# Mutating a nanobody against a Micrococcales three-helix bundle protein

The target is a three-helix bundle dimerization domain-containing protein from Micrococcales, possibly just one domain of it.

Target sequence: MSKLDERQALEEVCQRLGTRFPHLPAAQVRATVEQVHARFDGPVRDYVPLLVEREARAQLTAMGRRGEEAQEEVVAG

Starting nanobody (VHH) sequence: QVQLVESGGGLVQTGDSLRLSCAASGRTSDIDLMGWFRQAPGKERELVAAILLDDGVPYYADFAKGRFTISRDNAKNMLYLRMSSLKPEDTAVYYCAADSKPNLSSNLQDLDYWGQGTQVTVSS

Modelled complex:
Amino acid sequence: MSKLDERQALEEVCQRLGTRFPHLPAAQVRATVEQVHARFDGPVRDYVPLLVEREARAQLTAMGRRGEEAQEEVVAG
Amino acid sequence: QVQLVESGGGLVQTGDSLRLSCAASGRTSDIDLMGWFRQAPGKERELVAAILLDDGVPYYADFAKGRFTISRDNAKNMLYLRMSSLKPEDTAVYYCAADSKPNLSSNLQDLDYWGQGTQVTVSS
């Protein structure tokens, strides 16, 4: 996989995750994808976009839950 | 406690098509990734195709693009691999695999659950 192909695949990841998490800012989605991507530093690149999407999705899911919990706490209090 | 059972392998000729099936059972609600892997004798096991569950976007290894299609039937807990234009180099044991936790591994060899494999042999 070329560096151009990997970059294009990651842009598609950002677009899909932006659609999945419409309540999060697009910049936050993109930053999460880039932060996860930066942690892959090995020579095997073939599956990096799949693994990045999977991990970024998990992190964004957790961010959405923290936002919901904070909203519920304010209402309760 | 997920069990994966592959079926549909066999002996075919170059140019043939074949559909592999994988039945998943047990505690499948936490599975977020399923895929097909293959291993030829003397070679490392390699990803053929994978799918992230819920949004269903497939990923294919370069050799599979245009020839293989991964799909899933969530109601039946089934994963499929349709293989077309088969070549002798596609000869391998094909494994269904599934995983319940994301991690930052760069290696897909350590997924949580693996099937027993089904042999695909493509003759010239």
């Amino acid at each position: 996989m070329s560096k151009l192909d990997e970059r294009q695949a990651l842009e598609e990841v950002c677009q899909r995750l932006g659609t999945r998490f419409p309540h999060l800012p697009a910049a936050q989605v993109r930053a999460t994808v880039e932060q996860v991507h930066a942690r892959f530093d090995g020579p095997v690149r073939d599956y990096v976009p799949l693994l990045v999407e999977r991990e970024a999705r998990a992190q964004l899911t957790a961010m959405g839950r923290r936002g919901e919990e904070a909203q519920e706490e304010v209402v309760a209090g | 406690q997920v069990q994966l059972v592959e079926s549909g392998g066999g002996l075919v000729q170059t140019g043939d098509s074949l559909r592999l099936s994988c039945a998943a059972s047990g505690r499948t609600s936490d599975i977020d990734l399923m895929g097909w892997f293959r291993q030829a004798p003397g070679k490392e096991r390699e990803l053929v195709a994978a799918i992230l569950l819920d949004d269903g976007v497939p990923y294919y290894a370069d050799f599979a693009k245009g020839r293989f299609t991964i799909s899933r039937d969530n109601a039946k807990n089934m994963l499929y691999l349709r293989m077309s234009s088969l070549k002798p180099e596609d000869t391998a044991v094909y494994y269904c695999a599934a995983d319940s936790k994301p991690n930052l591994s760069s290696n897909l060899q350590d997924l949580d659950y693996w099937g027993q494999g089904t042999q695909v042999t493509v003759s010239s």

The site is largely helical. The target offers positive charges at Arg16, Arg20, Arg54 and Arg57, beside an apolar patch of Tyr47, Pro49, Leu50 and Leu51. Its Glu53 adds a negative charge, and its Phe40, Arg45 and Asp46 lie in loops.

All structures and binding effects here are computational inferences, not observations. Numbering is sequential along each chain rather than by an antibody scheme. Each mutant is made from, and compared with, the best design so far, called the incumbent.

## p.Leu52Val and p.Ser100Asn

With p.Leu52Val and p.Ser100Asn, the binder's predicted hold on the target is weaker. Binder Leu52, in CDR2, rests against target Leu50, Glu53 and Arg54, while binder Ser100, in CDR3, only grazes that arginine. The shorter valine may not reach as well, but the mutant has no reliable pose to inspect. The starting design remains the incumbent.

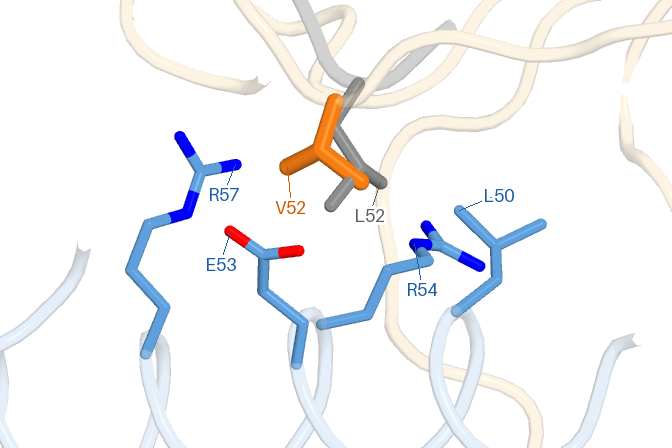
Binder p.Leu52Val near target Leu50, Glu53, Arg54 and Arg57, with the old side chain gray, the new one orange and target residues blue. Here and below, any dashes link polar atoms that lie close in one sampled model; the description keeps to bonds found in a majority of the models.

## p.Pro58Lys, p.Leu104Gly and p.Ser106Gln

Here p.Pro58Lys, p.Leu104Gly and p.Ser106Gln raise predicted binding. Binder position 58, in CDR2, makes no lasting contact before or after. In CDR3, glycine gives up most of the leucine's packing on target Arg39, Phe40 and Glu55, and the glutamine brushes target Phe40 and Leu51.

The gains lie elsewhere: binder Ala50 meets target Leu50, binder Asp54 pairs with target Arg57, and binder Tyr59 hydrogen-bonds to the backbone of target Pro49. The loops may be settling differently, though no single mutation can take the credit. All three carry forward.

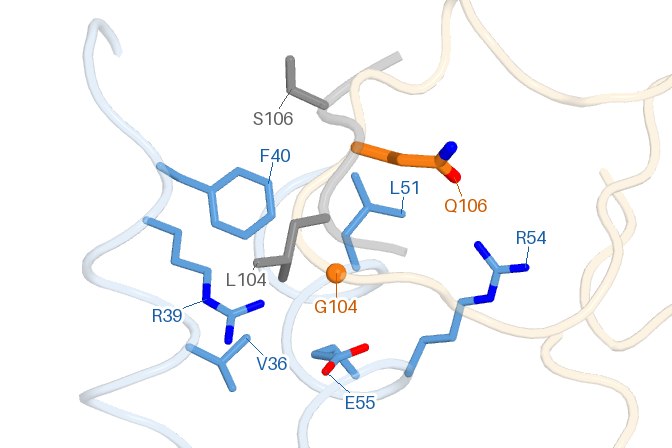
Binder p.Leu104Gly and p.Ser106Gln near target Arg39, Phe40, Leu51 and Glu55.

## p.Leu52Lys, p.Val57Ile and p.Asp99Glu

By the model's reckoning, the mutant with p.Leu52Lys, p.Val57Ile and p.Asp99Glu binds far more weakly than the incumbent. No convincing pose emerges. The lysine would put a positive charge near target Arg54, and the glutamate lengthens a CDR3 side chain already salt-bridged to it. The isoleucine enlarges a CDR2 residue lying against target Arg16. Any of these could contribute, and none is kept.

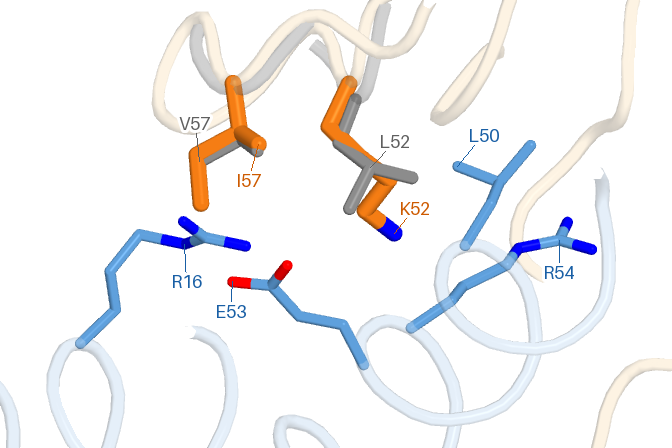
Binder p.Leu52Lys and p.Val57Ile, laid onto the incumbent's pose, near target Arg16, Leu50, Glu53 and Arg54.

## p.Asp32Glu and p.Tyr59Arg

When p.Asp32Glu and p.Tyr59Arg are introduced, predicted binding declines sharply. In the incumbent, binder Asp32 in CDR1 forms a salt bridge with target Arg54. Binder Tyr59 in CDR2 covers target Pro49 and Leu50 and hydrogen-bonds to target Arg16 and Glu53. Replacing its ring with a positive charge so near an arginine is plausibly costly, but the mutant's placement is too uncertain to tell. Both mutations are dropped.

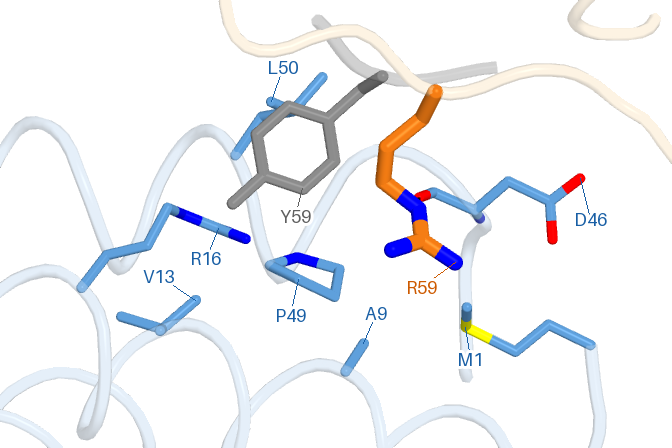
Binder p.Tyr59Arg near target Arg16, Asp46, Pro49 and Leu50.

## p.Tyr59His and p.Pro102Gly

Computationally, the binder carrying p.Tyr59His and p.Pro102Gly compares favorably with the incumbent. The smaller histidine ring gives up the tyrosine's hydrogen bonds and lies against target Asp46, Tyr47 and Leu50. In CDR3, glycine loses the proline's contact with target Arg54.

Binder Gln106 gains a backbone hydrogen bond to target Arg45, binder Asn107 reaches target Tyr47, and binder Val57 reaches target Glu53, although binder Leu33 and Ala50 leave target Leu50. A more flexible CDR3 might allow this rearrangement. The pair carries forward.

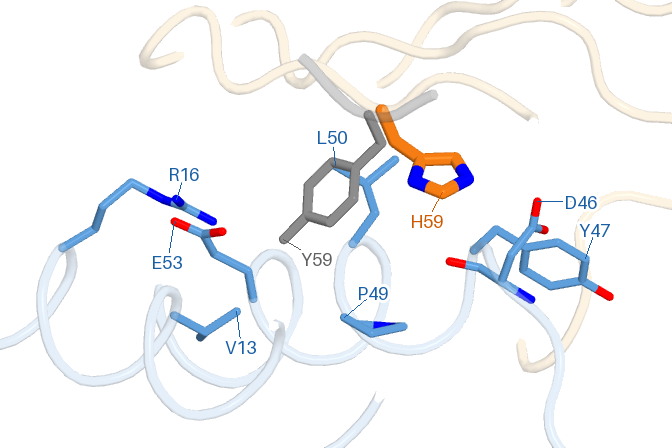
Binder p.Tyr59His near target Asp46, Tyr47, Pro49 and Leu50.

## p.Asp54Glu, p.Val57Tyr and p.His59Lys

In the mutant with p.Asp54Glu, p.Val57Tyr and p.His59Lys, the predicted hold on the target is much weaker. Parts of CDR2 look improved: the glutamate bridges to target Arg20 and Arg57, where the aspartate only skimmed the latter, and the tyrosine adds contact with target Leu50. However, the lysine loses the histidine's contact with that leucine, and binder Gln106 loses its bond to target Arg45. New salt bridges do not guarantee a gain, and the incumbent stays.

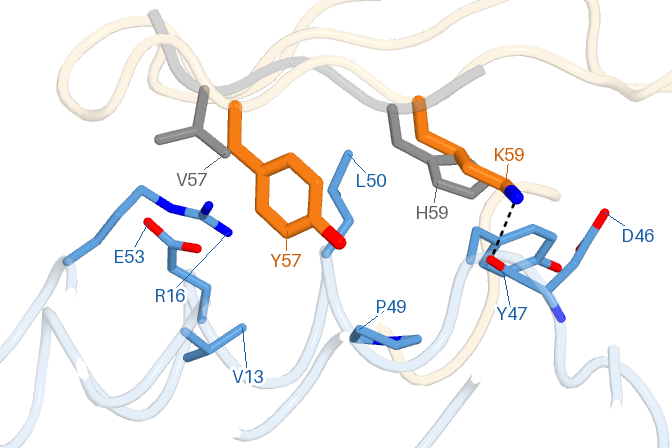
Binder p.Val57Tyr and p.His59Lys near target Arg16, Tyr47, Leu50 and Glu53.

## p.Asp55Arg, p.Asp99His and p.Asn107Asp

Here p.Asp55Arg, p.Asp99His and p.Asn107Asp greatly lower predicted binding. The mutant cannot be placed with confidence. It removes the acids that pair with target Arg57 (binder Asp55, in CDR2) and target Arg54 (binder Asp99), and charges a CDR3 residue that touches target Tyr47. Losing those salt bridges probably outweighs any relief of the repulsion between binder Asp55 and target Glu53. The set is discarded.

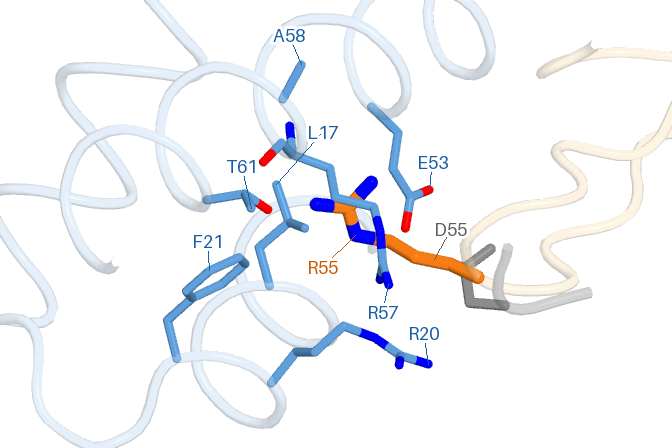
Binder p.Asp55Arg, laid onto the incumbent's pose, near target Arg20, Glu53 and Arg57.

## p.Asp32Phe and p.Val57Thr

The model rates the mutant with p.Asp32Phe and p.Val57Thr a far weaker binder than the incumbent. Phenylalanine cannot reproduce the aspartate's salt bridge to target Arg54. Threonine keeps the valine's shape but adds polarity against target Arg16 and Glu53. The lost charge is the likelier cause, although no dependable pose supports that reading. Neither mutation is kept.

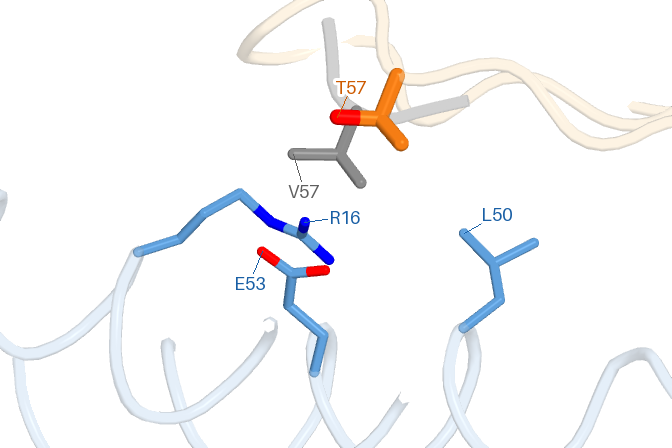
Binder p.Val57Thr near target Arg16, Leu50 and Glu53.

## p.Leu33Phe, p.Asp54Glu and p.Val57Gln

When p.Leu33Phe, p.Asp54Glu and p.Val57Gln enter the incumbent, predicted binding holds about steady. Binder position 33, in CDR1, trades target Arg54 for target Leu50. The glutamate leans on target Arg57, and the glutamine keeps target Arg16 but loses target Glu53. Framework Glu44 of the binder gains a salt bridge to target Arg45, while binder His59 leaves target Asp46 and Tyr47. Gains and losses seem to cancel, so the incumbent stands.

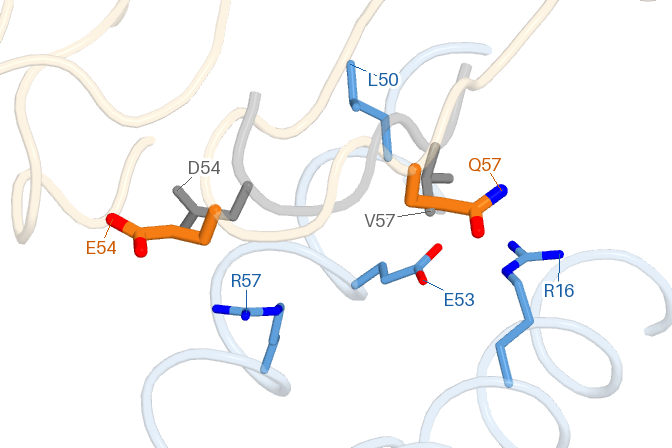
Binder p.Val57Gln and p.Asp54Glu near target Arg16, Glu53 and Arg57.

## p.Leu52Pro

Computationally, the binder carrying p.Leu52Pro compares very unfavorably with the incumbent. Proline still touches target Leu50 but no longer reaches target Glu53 or Arg54, and the bond from binder Gln106 to target Arg45 disappears. As a lone mutation, this shows that the position matters. Leucine's apolar reach probably fills space that proline cannot, and proline may also distort CDR2. Leucine stays.

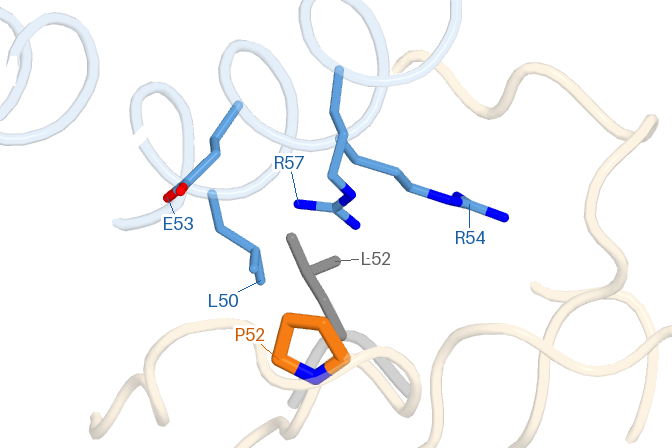
Binder p.Leu52Pro near target Leu50, Glu53 and Arg54.

## p.Leu33Tyr and p.Asp54Ser

With p.Leu33Tyr and p.Asp54Ser, the binder's expected hold is far weaker. Tyrosine brings a polar-tipped ring to where leucine meets target Arg54, and serine removes a negative charge near target Arg57. Since phenylalanine was tolerated at binder position 33, bulk alone is an unlikely explanation. The hydroxyl or the lost charge may matter, but no clear pose is available to distinguish them. Both are rejected.

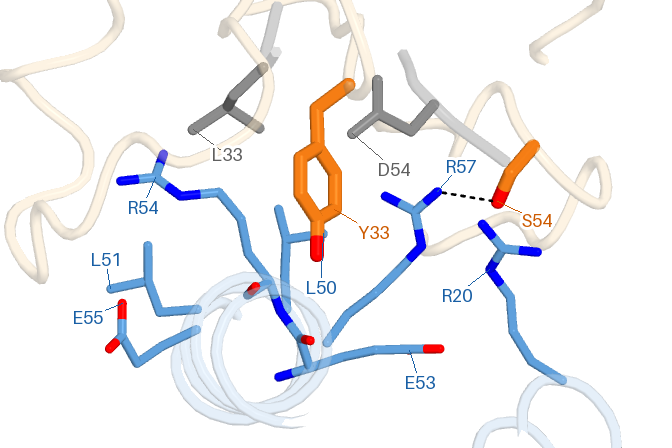
Binder p.Leu33Tyr and p.Asp54Ser near target Arg20, Leu50, Arg54 and Arg57.

## p.Asp32Glu

Here p.Asp32Glu alone lowers predicted binding. Glutamate preserves the salt bridge to target Arg54 and adds packing against it. Elsewhere, binder Leu33 and Ala50 regain target Leu50, while binder His59 loses target Asp46 and Tyr47. These exchanges do not clearly explain the decline, though the longer side chain may nudge the binder out of position. Aspartate is retained.

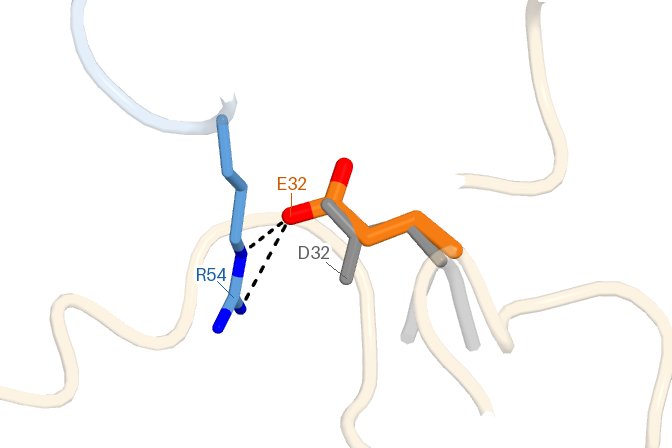
Binder p.Asp32Glu beside target Arg54.

## p.Leu33Glu and p.Gly104Asp

By the model's estimate, the mutant with p.Leu33Glu and p.Gly104Asp is a much weaker binder than the incumbent. Its pose is unresolved. An acid near target Arg54 might seem attractive, but binder position 33 also borders target Leu50, where burying a charge could be expensive. The aspartate replaces a CDR3 glycine that has no lasting contact but may supply flexibility. The incumbent is unchanged.

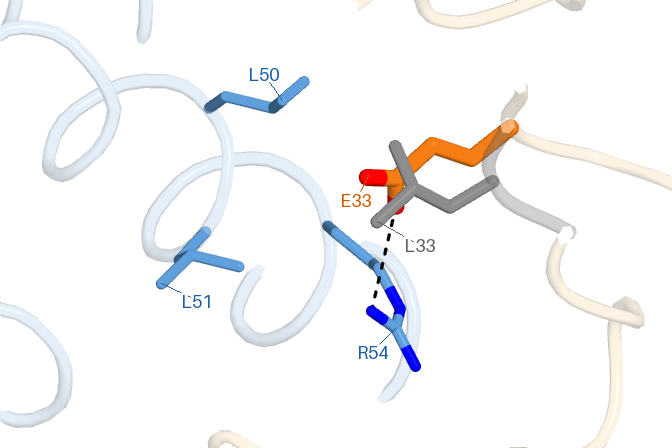
Binder p.Leu33Glu near target Leu50, Leu51 and Arg54.

## p.Asp99Tyr and p.Leu108Phe

When p.Asp99Tyr and p.Leu108Phe are introduced in CDR3, modelled binding falls steeply. The tyrosine lies against target Leu51 and Arg54 but forfeits the aspartate's salt bridge. The phenylalanine keeps the leucine's contact with target Tyr47 and loses the one with target Leu51. Binder His59 and Gln106 also shed contacts. Aromatic bulk appears to be a poor substitute for the charge pair, and neither mutation is kept.

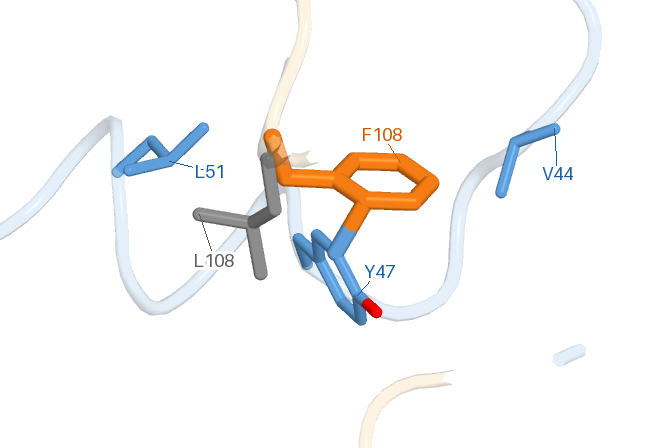
Binder p.Leu108Phe near target Val44, Tyr47 and Leu51.

## p.Leu52Thr, p.Asp54Glu and p.Asp99Gly

Computationally, the binder with p.Leu52Thr, p.Asp54Glu and p.Asp99Gly fares far worse than the incumbent. Threonine retains only a glancing contact with target Leu50, and glycine abandons the salt bridge to target Arg54. The glutamate pairs with target Arg20, and CDR3 gains hydrogen bonds to target Tyr47 and Arg54. These apparently cannot repay the losses at the center of the site, so the set is dropped.

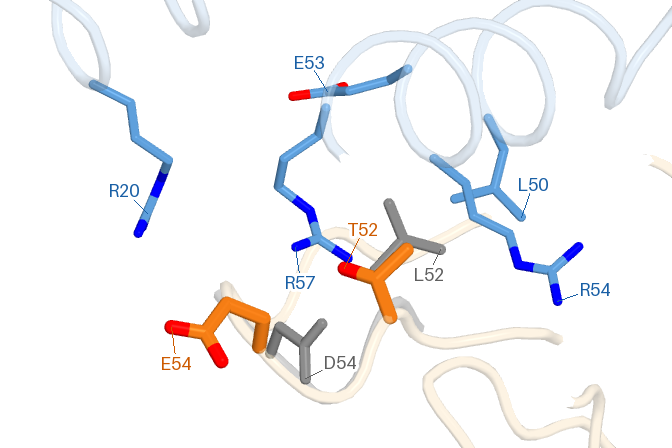
Binder p.Leu52Thr and p.Asp54Glu near target Arg20, Leu50, Arg54 and Arg57.

## p.Gly104Arg and p.Leu108Gln

In the mutant with p.Gly104Arg and p.Leu108Gln, the computed hold on the target is much weaker. The arginine pairs with target Glu55 but also approaches the like charge of target Arg39. The glutamine keeps the leucine's contacts with target Tyr47 and Leu51 and adds hydrogen bonds to target Val44 and Tyr47. Repulsion, or the cost of burying a polar group, could outweigh the new bonds. The incumbent stays.

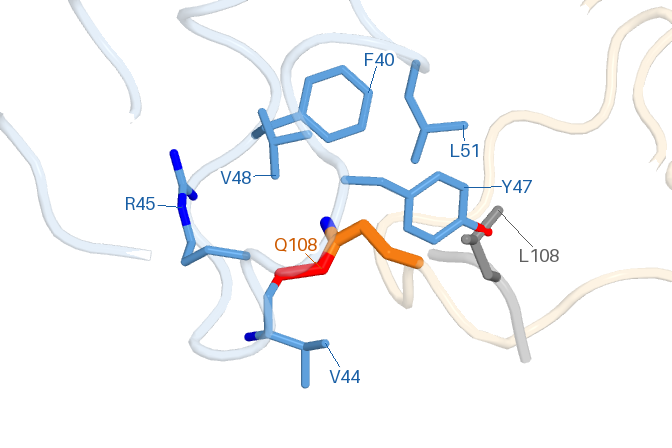
Binder p.Leu108Gln near target Val44, Tyr47 and Leu51.

## p.Ser105Ala

Here p.Ser105Ala raises predicted binding. Both serine and alanine at this CDR3 position only brush target Phe40, Leu51 and Arg54, so direct contacts do not explain the gain. Shedding a hydroxyl may suit these partly apolar surroundings. Binder Leu33 regains target Leu50 and binder Glu44 pairs with target Arg45, while binder His59 leaves target Asp46 and Tyr47. The mutation carries forward.

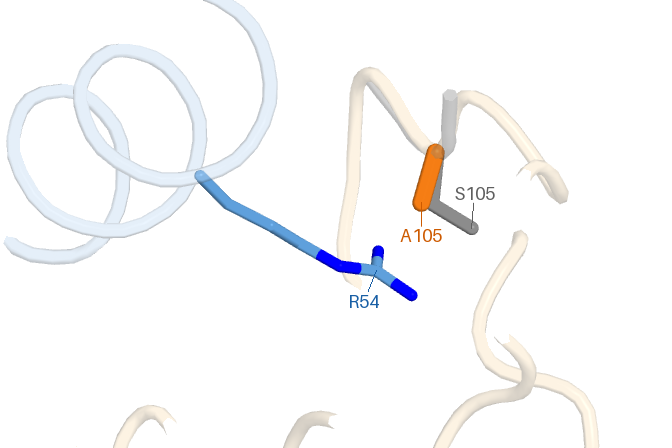
Binder p.Ser105Ala beside target Arg54.

## p.Ser100Arg

By the model's reckoning, the p.Ser100Arg mutant binds about as well as the incumbent. This CDR3 position hydrogen-bonds to target Arg54 through the backbone both before and after, which probably explains why such a different side chain is tolerated. With no gain, serine stays.

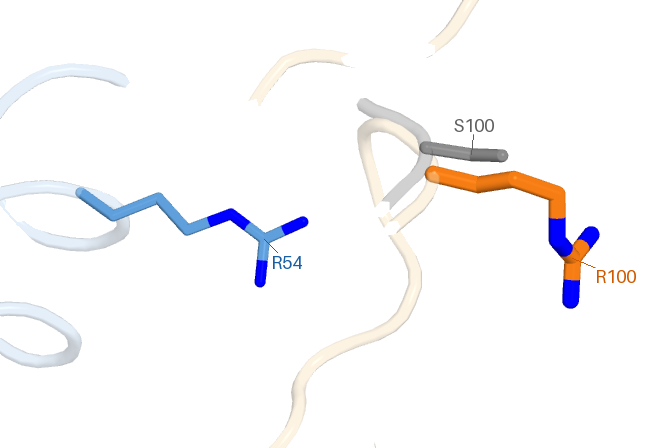
Binder p.Ser100Arg beside target Arg54.

## The resulting design

The best design carries p.Pro58Lys, p.Tyr59His, p.Pro102Gly, p.Leu104Gly, p.Ser105Ala and p.Ser106Gln. It is predicted to bind far better than the starting nanobody, with a confidently modelled interface.

Final sequence: QVQLVESGGGLVQTGDSLRLSCAASGRTSDIDLMGWFRQAPGKERELVAAILLDDGVKHYADFAKGRFTISRDNAKNMLYLRMSSLKPEDTAVYYCAADSKGNGAQNLQDLDYWGQGTQVTVSS

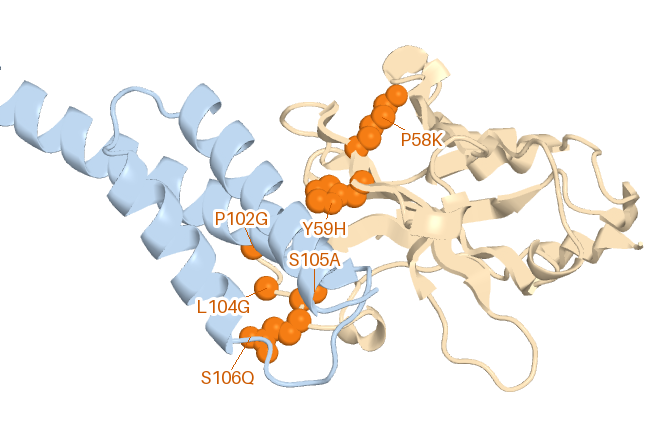
The final complex, with the target pale blue, the binder pale orange and side chains that differ from the start as orange spheres.

## What this target wants from a binder

The predictions favor short acids facing the target's arginines. Binder Asp32 and Asp99 pair with target Arg54, and binder Asp54 and Asp55 with target Arg57. Even glutamate is disfavored at binder position 32, and every mutant that replaces binder Asp99 is predicted to be far weaker, though always alongside other mutations.

They also favor apolar side chains over the neighboring patch. Binder Leu52 spans target Leu50, Glu53 and Arg54, and no replacement tried matches it. Binder Leu33 and Ala50 help cover target Leu50, while binder Leu47 and Leu108 meet target Tyr47. At binder position 59, the favored designs carry a ring, finally a histidine that rests on target Pro49 and Leu50 and hydrogen-bonds to target Glu53.

In CDR3, the predictions favor small residues at binder positions 102, 104 and 105, although only Ala105 is tested alone. They argue against shortening binder Leu52, removing the paired acids, or placing charges at binder positions 33, 59 and 104, with the caution that the evidence on those charges comes from combined mutations.